# Substitutions in a nanobody facing a DUF3168 domain-containing protein

A histidine on a helix gives this site its character: it can stack, hydrogen-bond or carry charge, and apolar and acidic residues lie close by. The target is a DUF3168 domain-containing protein, shown here perhaps as a single domain. The binder is a nanobody. Every structure and outcome below is a structure prediction model's view of the interface; none is a laboratory measurement.

Target sequence: MWYSALDYLKKQLETALEVKTFIGIKRPPNTKDYPFIALTPVEFYETEDKKIMKVSMPFGIVSKSNDPAEGTHELLNFLSKIEKILDNNQRFEHFQIEEEKFSIHDLNIREPYYSMEFIFLISAPKLPPALEE

Starting nanobody: QVQLQESGGGLVQAGGSLRLSCAGSGRTSSILYMAWFRQAPGKEREFVSSINMKSGRTVYRDSVKGRFTIARDNAANAVYLQMNSLKPEDTAVYYCAALLEDETGLYWGQGTQVTVSS

Here is the predicted structure of the unmutated complex.
């Protein structure tokens, strides 16, 4: 169930951005795999009516510039493209991306490599499948 | 084709607050992000915070998260940075920047000095 949600988003991101997207990695990939996106479940919980998966999405680019402000600009531009894709895929199958919180934890700069982490929630209904015959 | 004007900087004691403002003019309809960067003497310019002007989503550098709040005013094409619990290490020139769709590079303001005394 949850894997199909991640696989769907991986396909959307790879198609739109042409950037390798990994599922379930615990560490950033080697620099040879930049640019990259990763989708890693980090927490599962429930509310009254929903099941929730918290997803960590680190992503990284290779900057064209040796100026850190311009490299950060390139990374923010890449983030904006990711945000557009998530906005266009807020609901798919029985899943929904919650807009509760998008947060950045680590702006990491090892020139020419720039990365940050985006965290979001995917929800699904708690109801068992309705079987009506 | 975008001009940015910062205001609100000054001298404040540690633990105090300041609110920075940045107003955009010119071809502002293409602005995707507005952001704050800062530069302390002898250091490189570093990202502080940004806001997506269409979605309202915000990004913060970890060291300011929970202390600084970025907000937008779409009617004025402006952003504000509320800085609370200021520390001496926040002392810097703060720059407003605008990222436009489909353009390379940033438009920058002239900067405003923030000095936090201990």

Numbering runs sequentially along each chain. In the starting model, the binder's Leu99 and Leu106, both in CDR3, rest against that histidine, the target's His73. Arg57 in CDR2 pairs with the target's Asp87 and lies against Glu83 and Phe102, while Tyr33 (CDR1) and Asn52 (CDR2) hydrogen-bond to Glu83. Val59 covers Ile104 on a target strand. Framework residues Phe37, Phe47 and Trp108 cover Ala69, Thr72 and Leu107. This design is the first baseline.

## 1. Leu32Lys

The substitution Leu32Lys, in CDR1, is predicted to impair binding severely, so the baseline stands. Leu32 rests against the target's Ser80; with lysine, the model settles on no reliable placement. Swapping an apolar side chain for a charged one may be costly here, though a single serine contact hardly accounts for so large a drop.

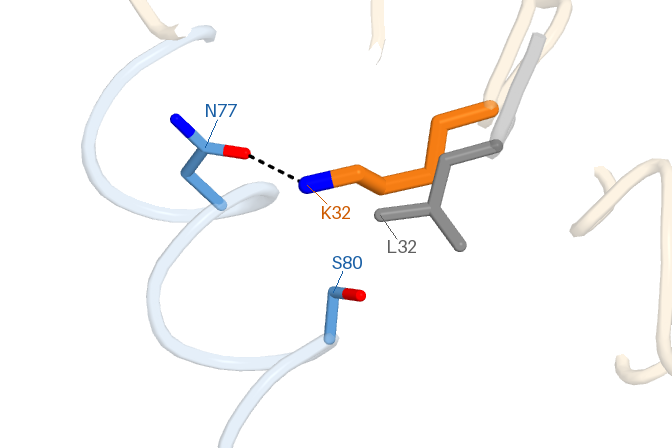
Leu32Lys near the target's Asn77 and Ser80, with the old side chain gray, the new one orange and the target's residues blue. Throughout, dashed lines are the polar contacts of just the one model drawn; only those that persist from model to model count as bonds in the text.

## 2. Asn52Leu/Leu106Phe

Asn52Leu in CDR2 joins Leu106Phe in CDR3, and computed binding goes down. The baseline is unchanged. Asn52 hydrogen-bonds to the target's Glu83, and Leu106 lies against His73; the variant has no dependable pose to compare. Leucine's side chain cannot hydrogen-bond, which may contribute, but the pair is not separated.

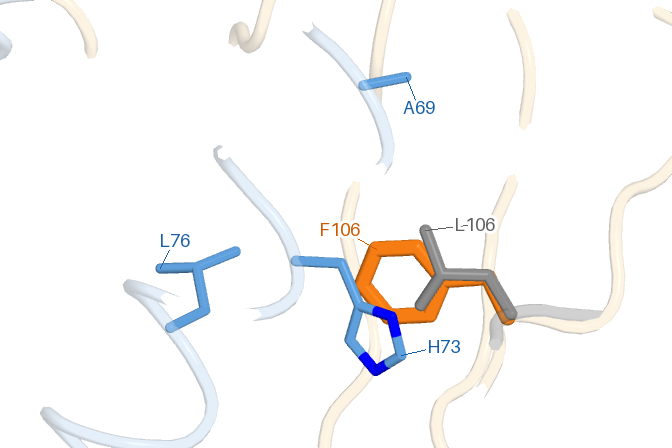
Leu106Phe, laid onto the earlier design's pose, near the target's Ala69, His73 and Leu76.

## 3. Leu32Asn/Arg57Lys/Val59Ile

This round combines Leu32Asn in CDR1 with Arg57Lys and Val59Ile in CDR2. The trio is strongly disfavored by the calculation, and the baseline stays. The old residues meet the target's Ser80 (Leu32), Glu83, Phe102 and Asp87 (Arg57), and Ile104 (Val59). No trustworthy new contacts emerge, and the round cannot say which substitution does the damage.

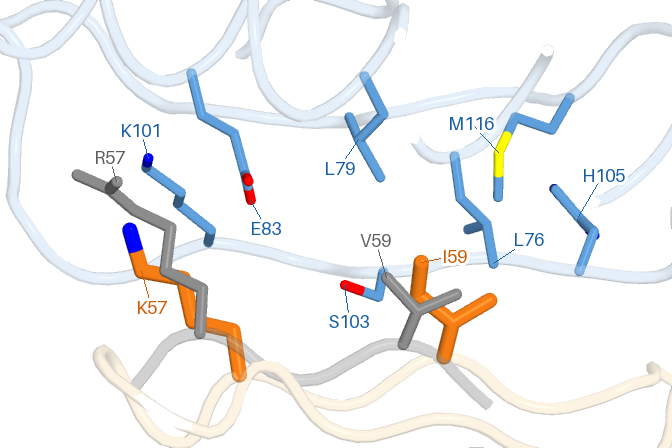
Arg57Lys and Val59Ile near target residues including Leu79, Glu83, Ser103 and Met116.

## 4. Arg57Lys

Tested alone, Arg57Lys is computed to be highly unfavorable, and the baseline holds. Arg57 forms a salt bridge with the target's Asp87 and lies against Glu83 and Phe102. Lysine keeps the positive charge, yet the model no longer commits to a pose. Charge by itself therefore seems insufficient at this position; arginine's larger head group may matter too.

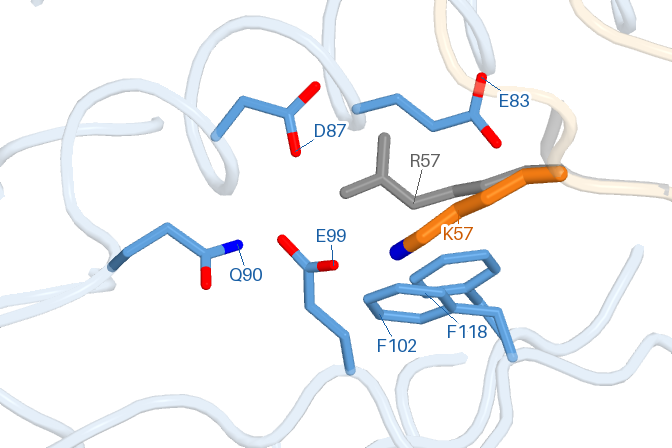
Arg57Lys, laid onto the earlier design's pose, near the target's Glu83, Asp87, Glu99 and Phe102.

## 5. Arg57Phe/Val59Asp

Two CDR2 substitutions, Arg57Phe and Val59Asp, arrive together; predicted binding is much weaker, and the baseline remains. Phenylalanine cannot replace arginine's salt bridge to the target's Asp87, and aspartate sets a charge where valine covers apolar Ile104. Either change could plausibly hurt, but the variant has no firm pose and the two are not isolated.

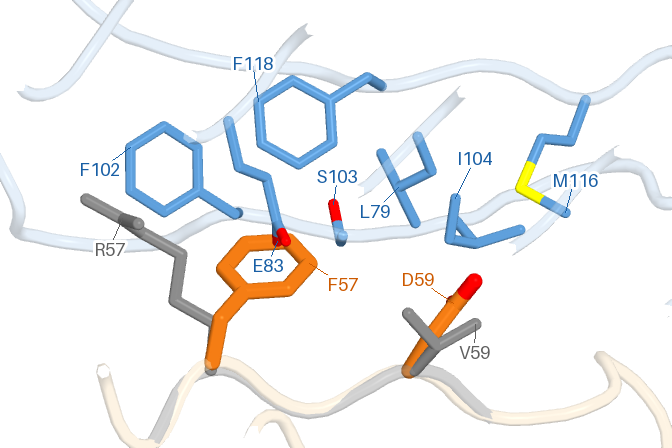
Arg57Phe and Val59Asp, laid onto the earlier design's pose, near the target's Glu83, Phe102, Ile104 and Met116.

## 6. Ser55Arg/Val59Ile/Leu106Phe

Ser55Arg and Val59Ile in CDR2 accompany Leu106Phe in CDR3. Together they are predicted to improve binding by a wide margin, and the trio becomes the new baseline. Ser55 has no steady target contact, whereas Arg55 forms salt bridges with the target's Asp87 and Glu99. Ile59 reaches Met116 as well as Ile104, and Phe106 adds Leu76 to His73. Leu32 loses its packing against Ser80, and Arg57 its packing against Glu83. Added charge pairing and apolar cover probably both help, in unknown shares.

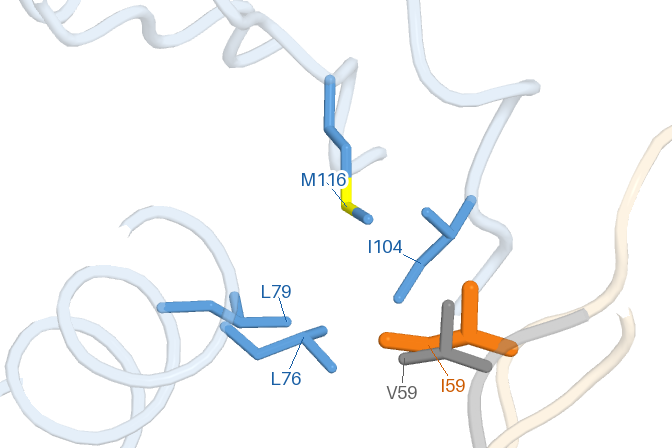
Val59Ile near the target's Leu76, Leu79, Ile104 and Met116.

## 7. Ile59Phe/Glu103Arg/Gly105Arg

Ile59Phe in CDR2 is combined with Glu103Arg and Gly105Arg in CDR3. Computed binding goes down sharply, leaving the baseline in place. Ile59 covers the target's Ile104 and Met116, Glu103 only grazes His73, and Gly105 hydrogen-bonds to His73 through its backbone. The variant yields no reliable pose. Added bulk and positive charge may both be unwelcome, but nothing here tells them apart.

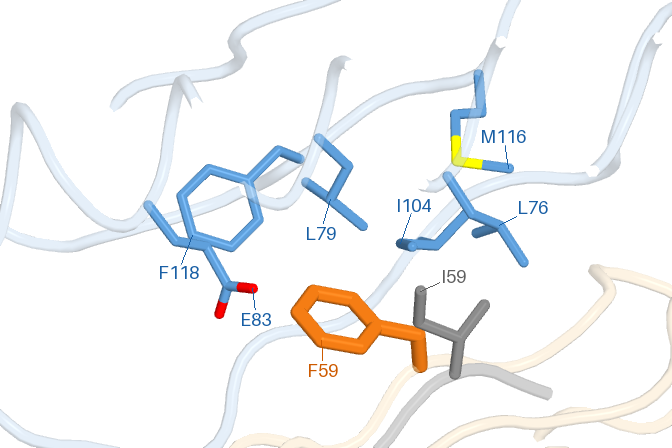
Ile59Phe near the target's Leu76, Leu79, Ile104 and Met116.

## 8. Met53Trp/Thr104Glu

With Met53Trp in CDR2 and Thr104Glu in CDR3, predicted binding is stronger, and the pair joins the baseline. The contacts say little about why. Neither Met53 nor Trp53 holds a steady target contact; Thr104 grazes the target's Glu70 and His73, and Glu104 grazes only His73. Nearby, the binder's Glu103 gains a backbone hydrogen bond to His73.

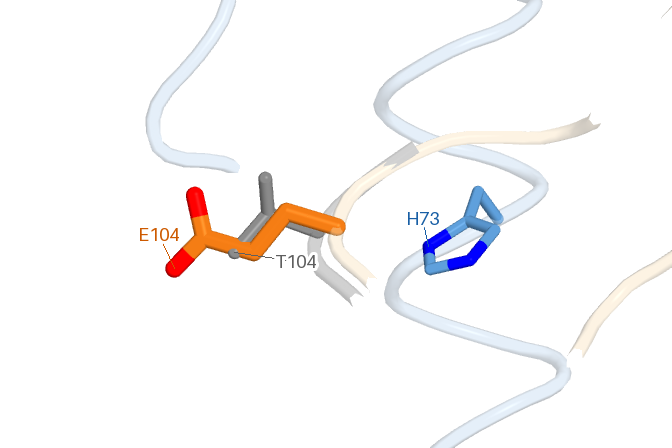
Thr104Glu near the target's His73.

## 9. Tyr33His/Arg57Tyr/Thr58Ile

Tyr33His in CDR1 is joined by Arg57Tyr and Thr58Ile in CDR2. The combination is favored by the calculation and becomes the baseline. Tyr33 covers the target's Leu79 and Ser80 and hydrogen-bonds to Glu83; His33 keeps only a hydrogen bond to Ser80. Arg57 gives up salt bridges to Glu83 and Asp87, but Tyr57 covers Leu79, Glu83, Phe102 and Ile104 and hydrogen-bonds to Glu83. Residue 58 merely grazes Ile104 throughout. Binder residues Arg45, Lys54 and Arg55 gain salt bridges to Asp67, Asp87 and Glu83 respectively. Tyrosine's mix of aromatic surface and polarity may suit this mixed patch.

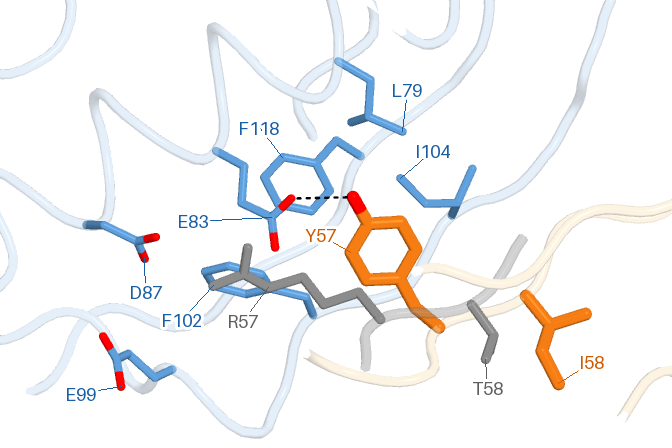
Arg57Tyr and Thr58Ile near the target's Leu79, Glu83, Phe102 and Ile104.

## 10. Arg55Ser

The single CDR2 substitution Arg55Ser is predicted to impair binding heavily, so the baseline is kept. Arg55 forms salt bridges with the target's Glu83, Asp87 and Glu99, hydrogen-bonds to Glu99's backbone and lies against Phe102. Serine is too short and uncharged to replace all this, a likely reason that the model finds no convincing pose.

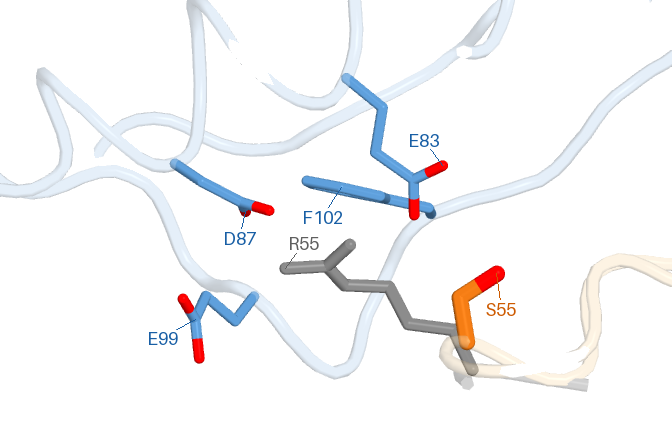
Arg55Ser, laid onto the earlier design's pose, near the target's Glu83, Asp87, Glu99 and Phe102.

## 11. Leu32Tyr/Lys54Arg/Tyr57Met

Leu32Tyr in CDR1 is paired with Lys54Arg and Tyr57Met in CDR2, a set computed to be very unfavorable. The baseline does not move. Tyr32 gains contact with the target's Ser80 and Lys84, but Arg54 loses Lys54's salt bridge to Asp87. Met57 still covers Phe102 and Ile104 and adds Phe118, while losing Leu79 and the hydrogen bond to Glu83. Lost polar contacts may outweigh the gains, though the shares are unresolved.

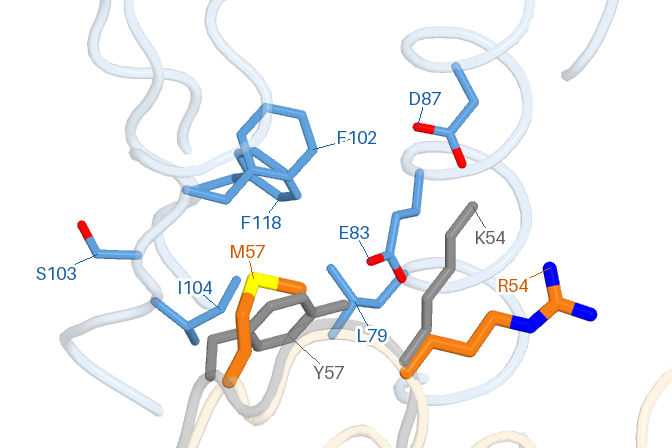
Lys54Arg and Tyr57Met near the target's Glu83, Asp87, Phe102 and Phe118.

## 12. Leu32Met/Gly105Glu/Phe106Trp

Leu32Met in CDR1 comes with Gly105Glu and Phe106Trp in CDR3. Predicted binding is far weaker, and the baseline stays. Residues 32 and 105 graze the target's Ser80 and His73 before and after. Trp106 keeps His73 and Leu76 and gains a hydrogen bond to Ala69's backbone, but loses Thr72. Elsewhere, Tyr57 loses Phe102 and Leu99 loses Asn77. Tryptophan's extra bulk might disturb its neighbors, but the round does not isolate it.

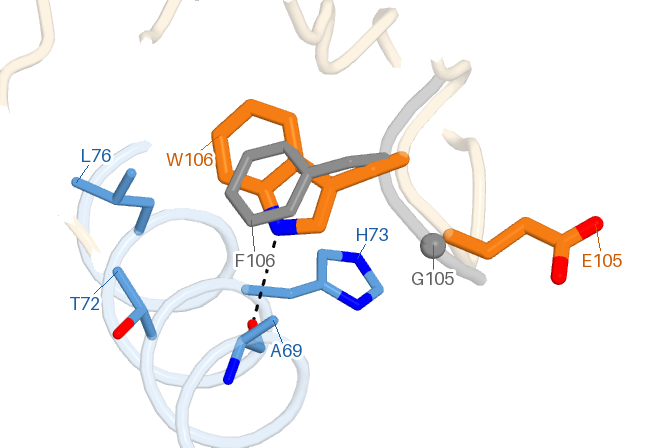
Gly105Glu and Phe106Trp near the target's Ala69, Thr72, His73 and Leu76.

## 13. Leu99Ile

Leu99Ile, alone in CDR3, is strongly disfavored by the calculation; the baseline remains. Leu99 covers the target's His73, Leu76 and Asn77, and Ile99 retains all but Asn77. The binder's Arg45 also loses its salt bridge to Asp67. Both side chains are apolar and equal in size, so shape may be what counts, although the contact changes look modest beside the drop.

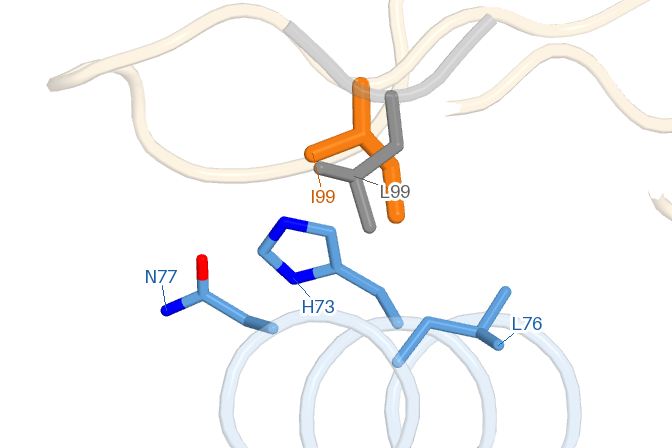
Leu99Ile near the target's His73, Leu76 and Asn77.

## 14. Leu32Thr/Tyr57Asn/Gly105Glu

This round brings Leu32Thr in CDR1, Tyr57Asn in CDR2 and Gly105Glu in CDR3. Computed binding goes down by a large amount, and the baseline is retained. Tyr57 has the most at stake, with its packing on the target's Leu79, Glu83, Phe102 and Ile104 and its bond to Glu83; Leu32 and Gly105 make only slight contacts. Asparagine lacks tyrosine's aromatic surface, a possible factor, but no secure pose confirms it.

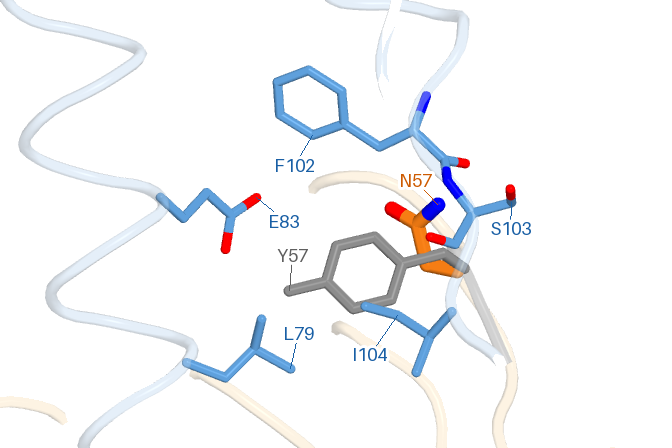
Tyr57Asn, laid onto the earlier design's pose, near the target's Leu79, Glu83, Phe102 and Ile104.

## 15. Tyr57Ala/Phe106Ser

Tyr57Ala in CDR2 and Phe106Ser in CDR3 are together predicted to impair binding greatly, so the baseline persists. Ala57 only grazes the target's Ile104, and Ser106 keeps His73 but loses Thr72 and Leu76. The whole pose shifts, and salt bridges from the binder's Arg45, Lys54 and Arg55 disappear. Removing two large aromatic side chains plausibly loosens the modelled interface, without showing which matters more.

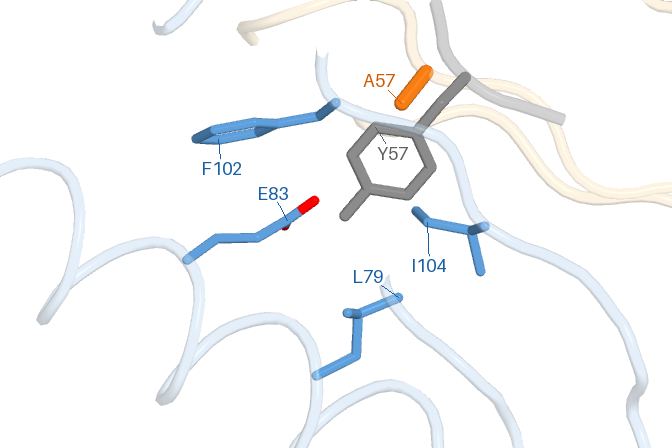
Tyr57Ala near the target's Leu79, Glu83, Phe102 and Ile104.

## 16. Arg55His

For Arg55His, a lone substitution in CDR2, predicted binding is stronger, and the variant becomes the baseline. His55 gives up arginine's salt bridges to the target's Glu83, Asp87 and Glu99. It still lies against Glu83 and Phe102, adds packing on Glu99, hydrogen-bonds to Asp87 and keeps the bond to Glu99's backbone. An aromatic, polar side chain thus appears able to serve here without the salt bridges.

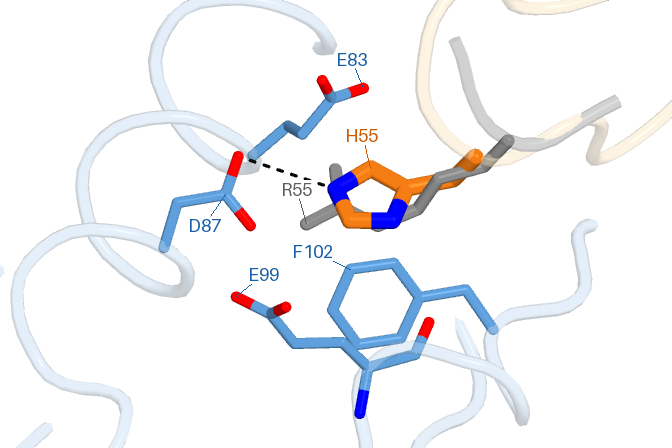
Arg55His near the target's Glu83, Asp87, Glu99 and Phe102.

## 17. Leu99Thr

Leu99Thr in CDR3 is computed to be highly unfavorable, and the baseline stands. Thr99 merely grazes the target's His73, losing Leu76 and Asn77, and the binder's Phe106 loses Thr72. New hydrogen bonds, from His55 to Glu83 and from Gly105's backbone to His73, do not compensate. Threonine is smaller and more polar than leucine, which likely explains the lost packing.

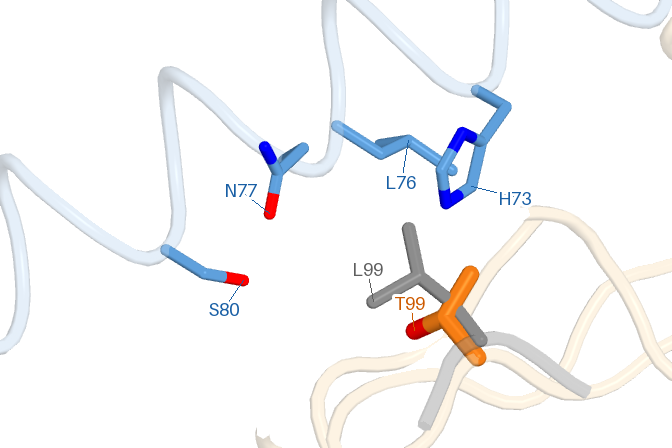
Leu99Thr near the target's His73, Leu76, Asn77 and Ser80.

## The best design

The best design is the one set in round 16, predicted to bind far better than the start. It carries Tyr33His, Met53Trp, Ser55His, Arg57Tyr, Thr58Ile, Val59Ile, Thr104Glu and Leu106Phe.

Best nanobody: QVQLQESGGGLVQAGGSLRLSCAGSGRTSSILHMAWFRQAPGKEREFVSSINWKHGYIIYRDSVKGRFTIARDNAANAVYLQMNSLKPEDTAVYYCAALLEDEEGFYWGQGTQVTVSS

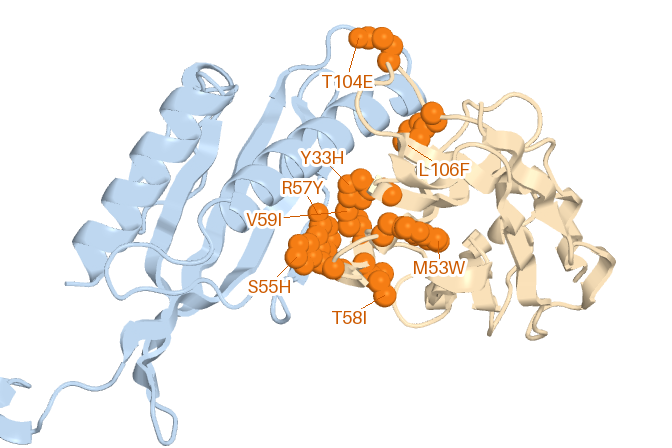
The whole final complex, with the target pale blue, the binder pale orange and the side chains that differ from the start as orange spheres.

## What this target wants from a binder

The predictions favor an apolar CDR3 contact on the helix around His73. Leucine at 99 has the clearest support, since isoleucine and threonine each fail alone. Phenylalanine at 106 belongs to the best design, but serine and tryptophan there were tested only in company.

In CDR2, the predictions favor side chains that combine reach with polarity facing Glu83, Asp87, Glu99 and Phe102. At 55, histidine is preferred to arginine, and serine is clearly poor. At 57, tyrosine is the best supported, though it arrived with other substitutions; lysine fared badly alone in the starting design. Isoleucine at 59 suits the apolar patch of Ile104 and Met116, while aspartate and phenylalanine appear only in losing combinations. Asn52 and Lys54 are worth keeping for their contacts with Glu83 and Asp87, though neither was tested alone.

Leu32 is best left alone: lysine fails by itself, and every other replacement sits in a losing group, even though its visible contact is slight. Gly105 also looks risky to change, on grouped evidence only. The benefits linked to residues 53 and 104 remain unexplained. Above all, the predictions advise against trading apolar cover near His73 for small or polar side chains, and against assuming that matching charge alone preserves a contact.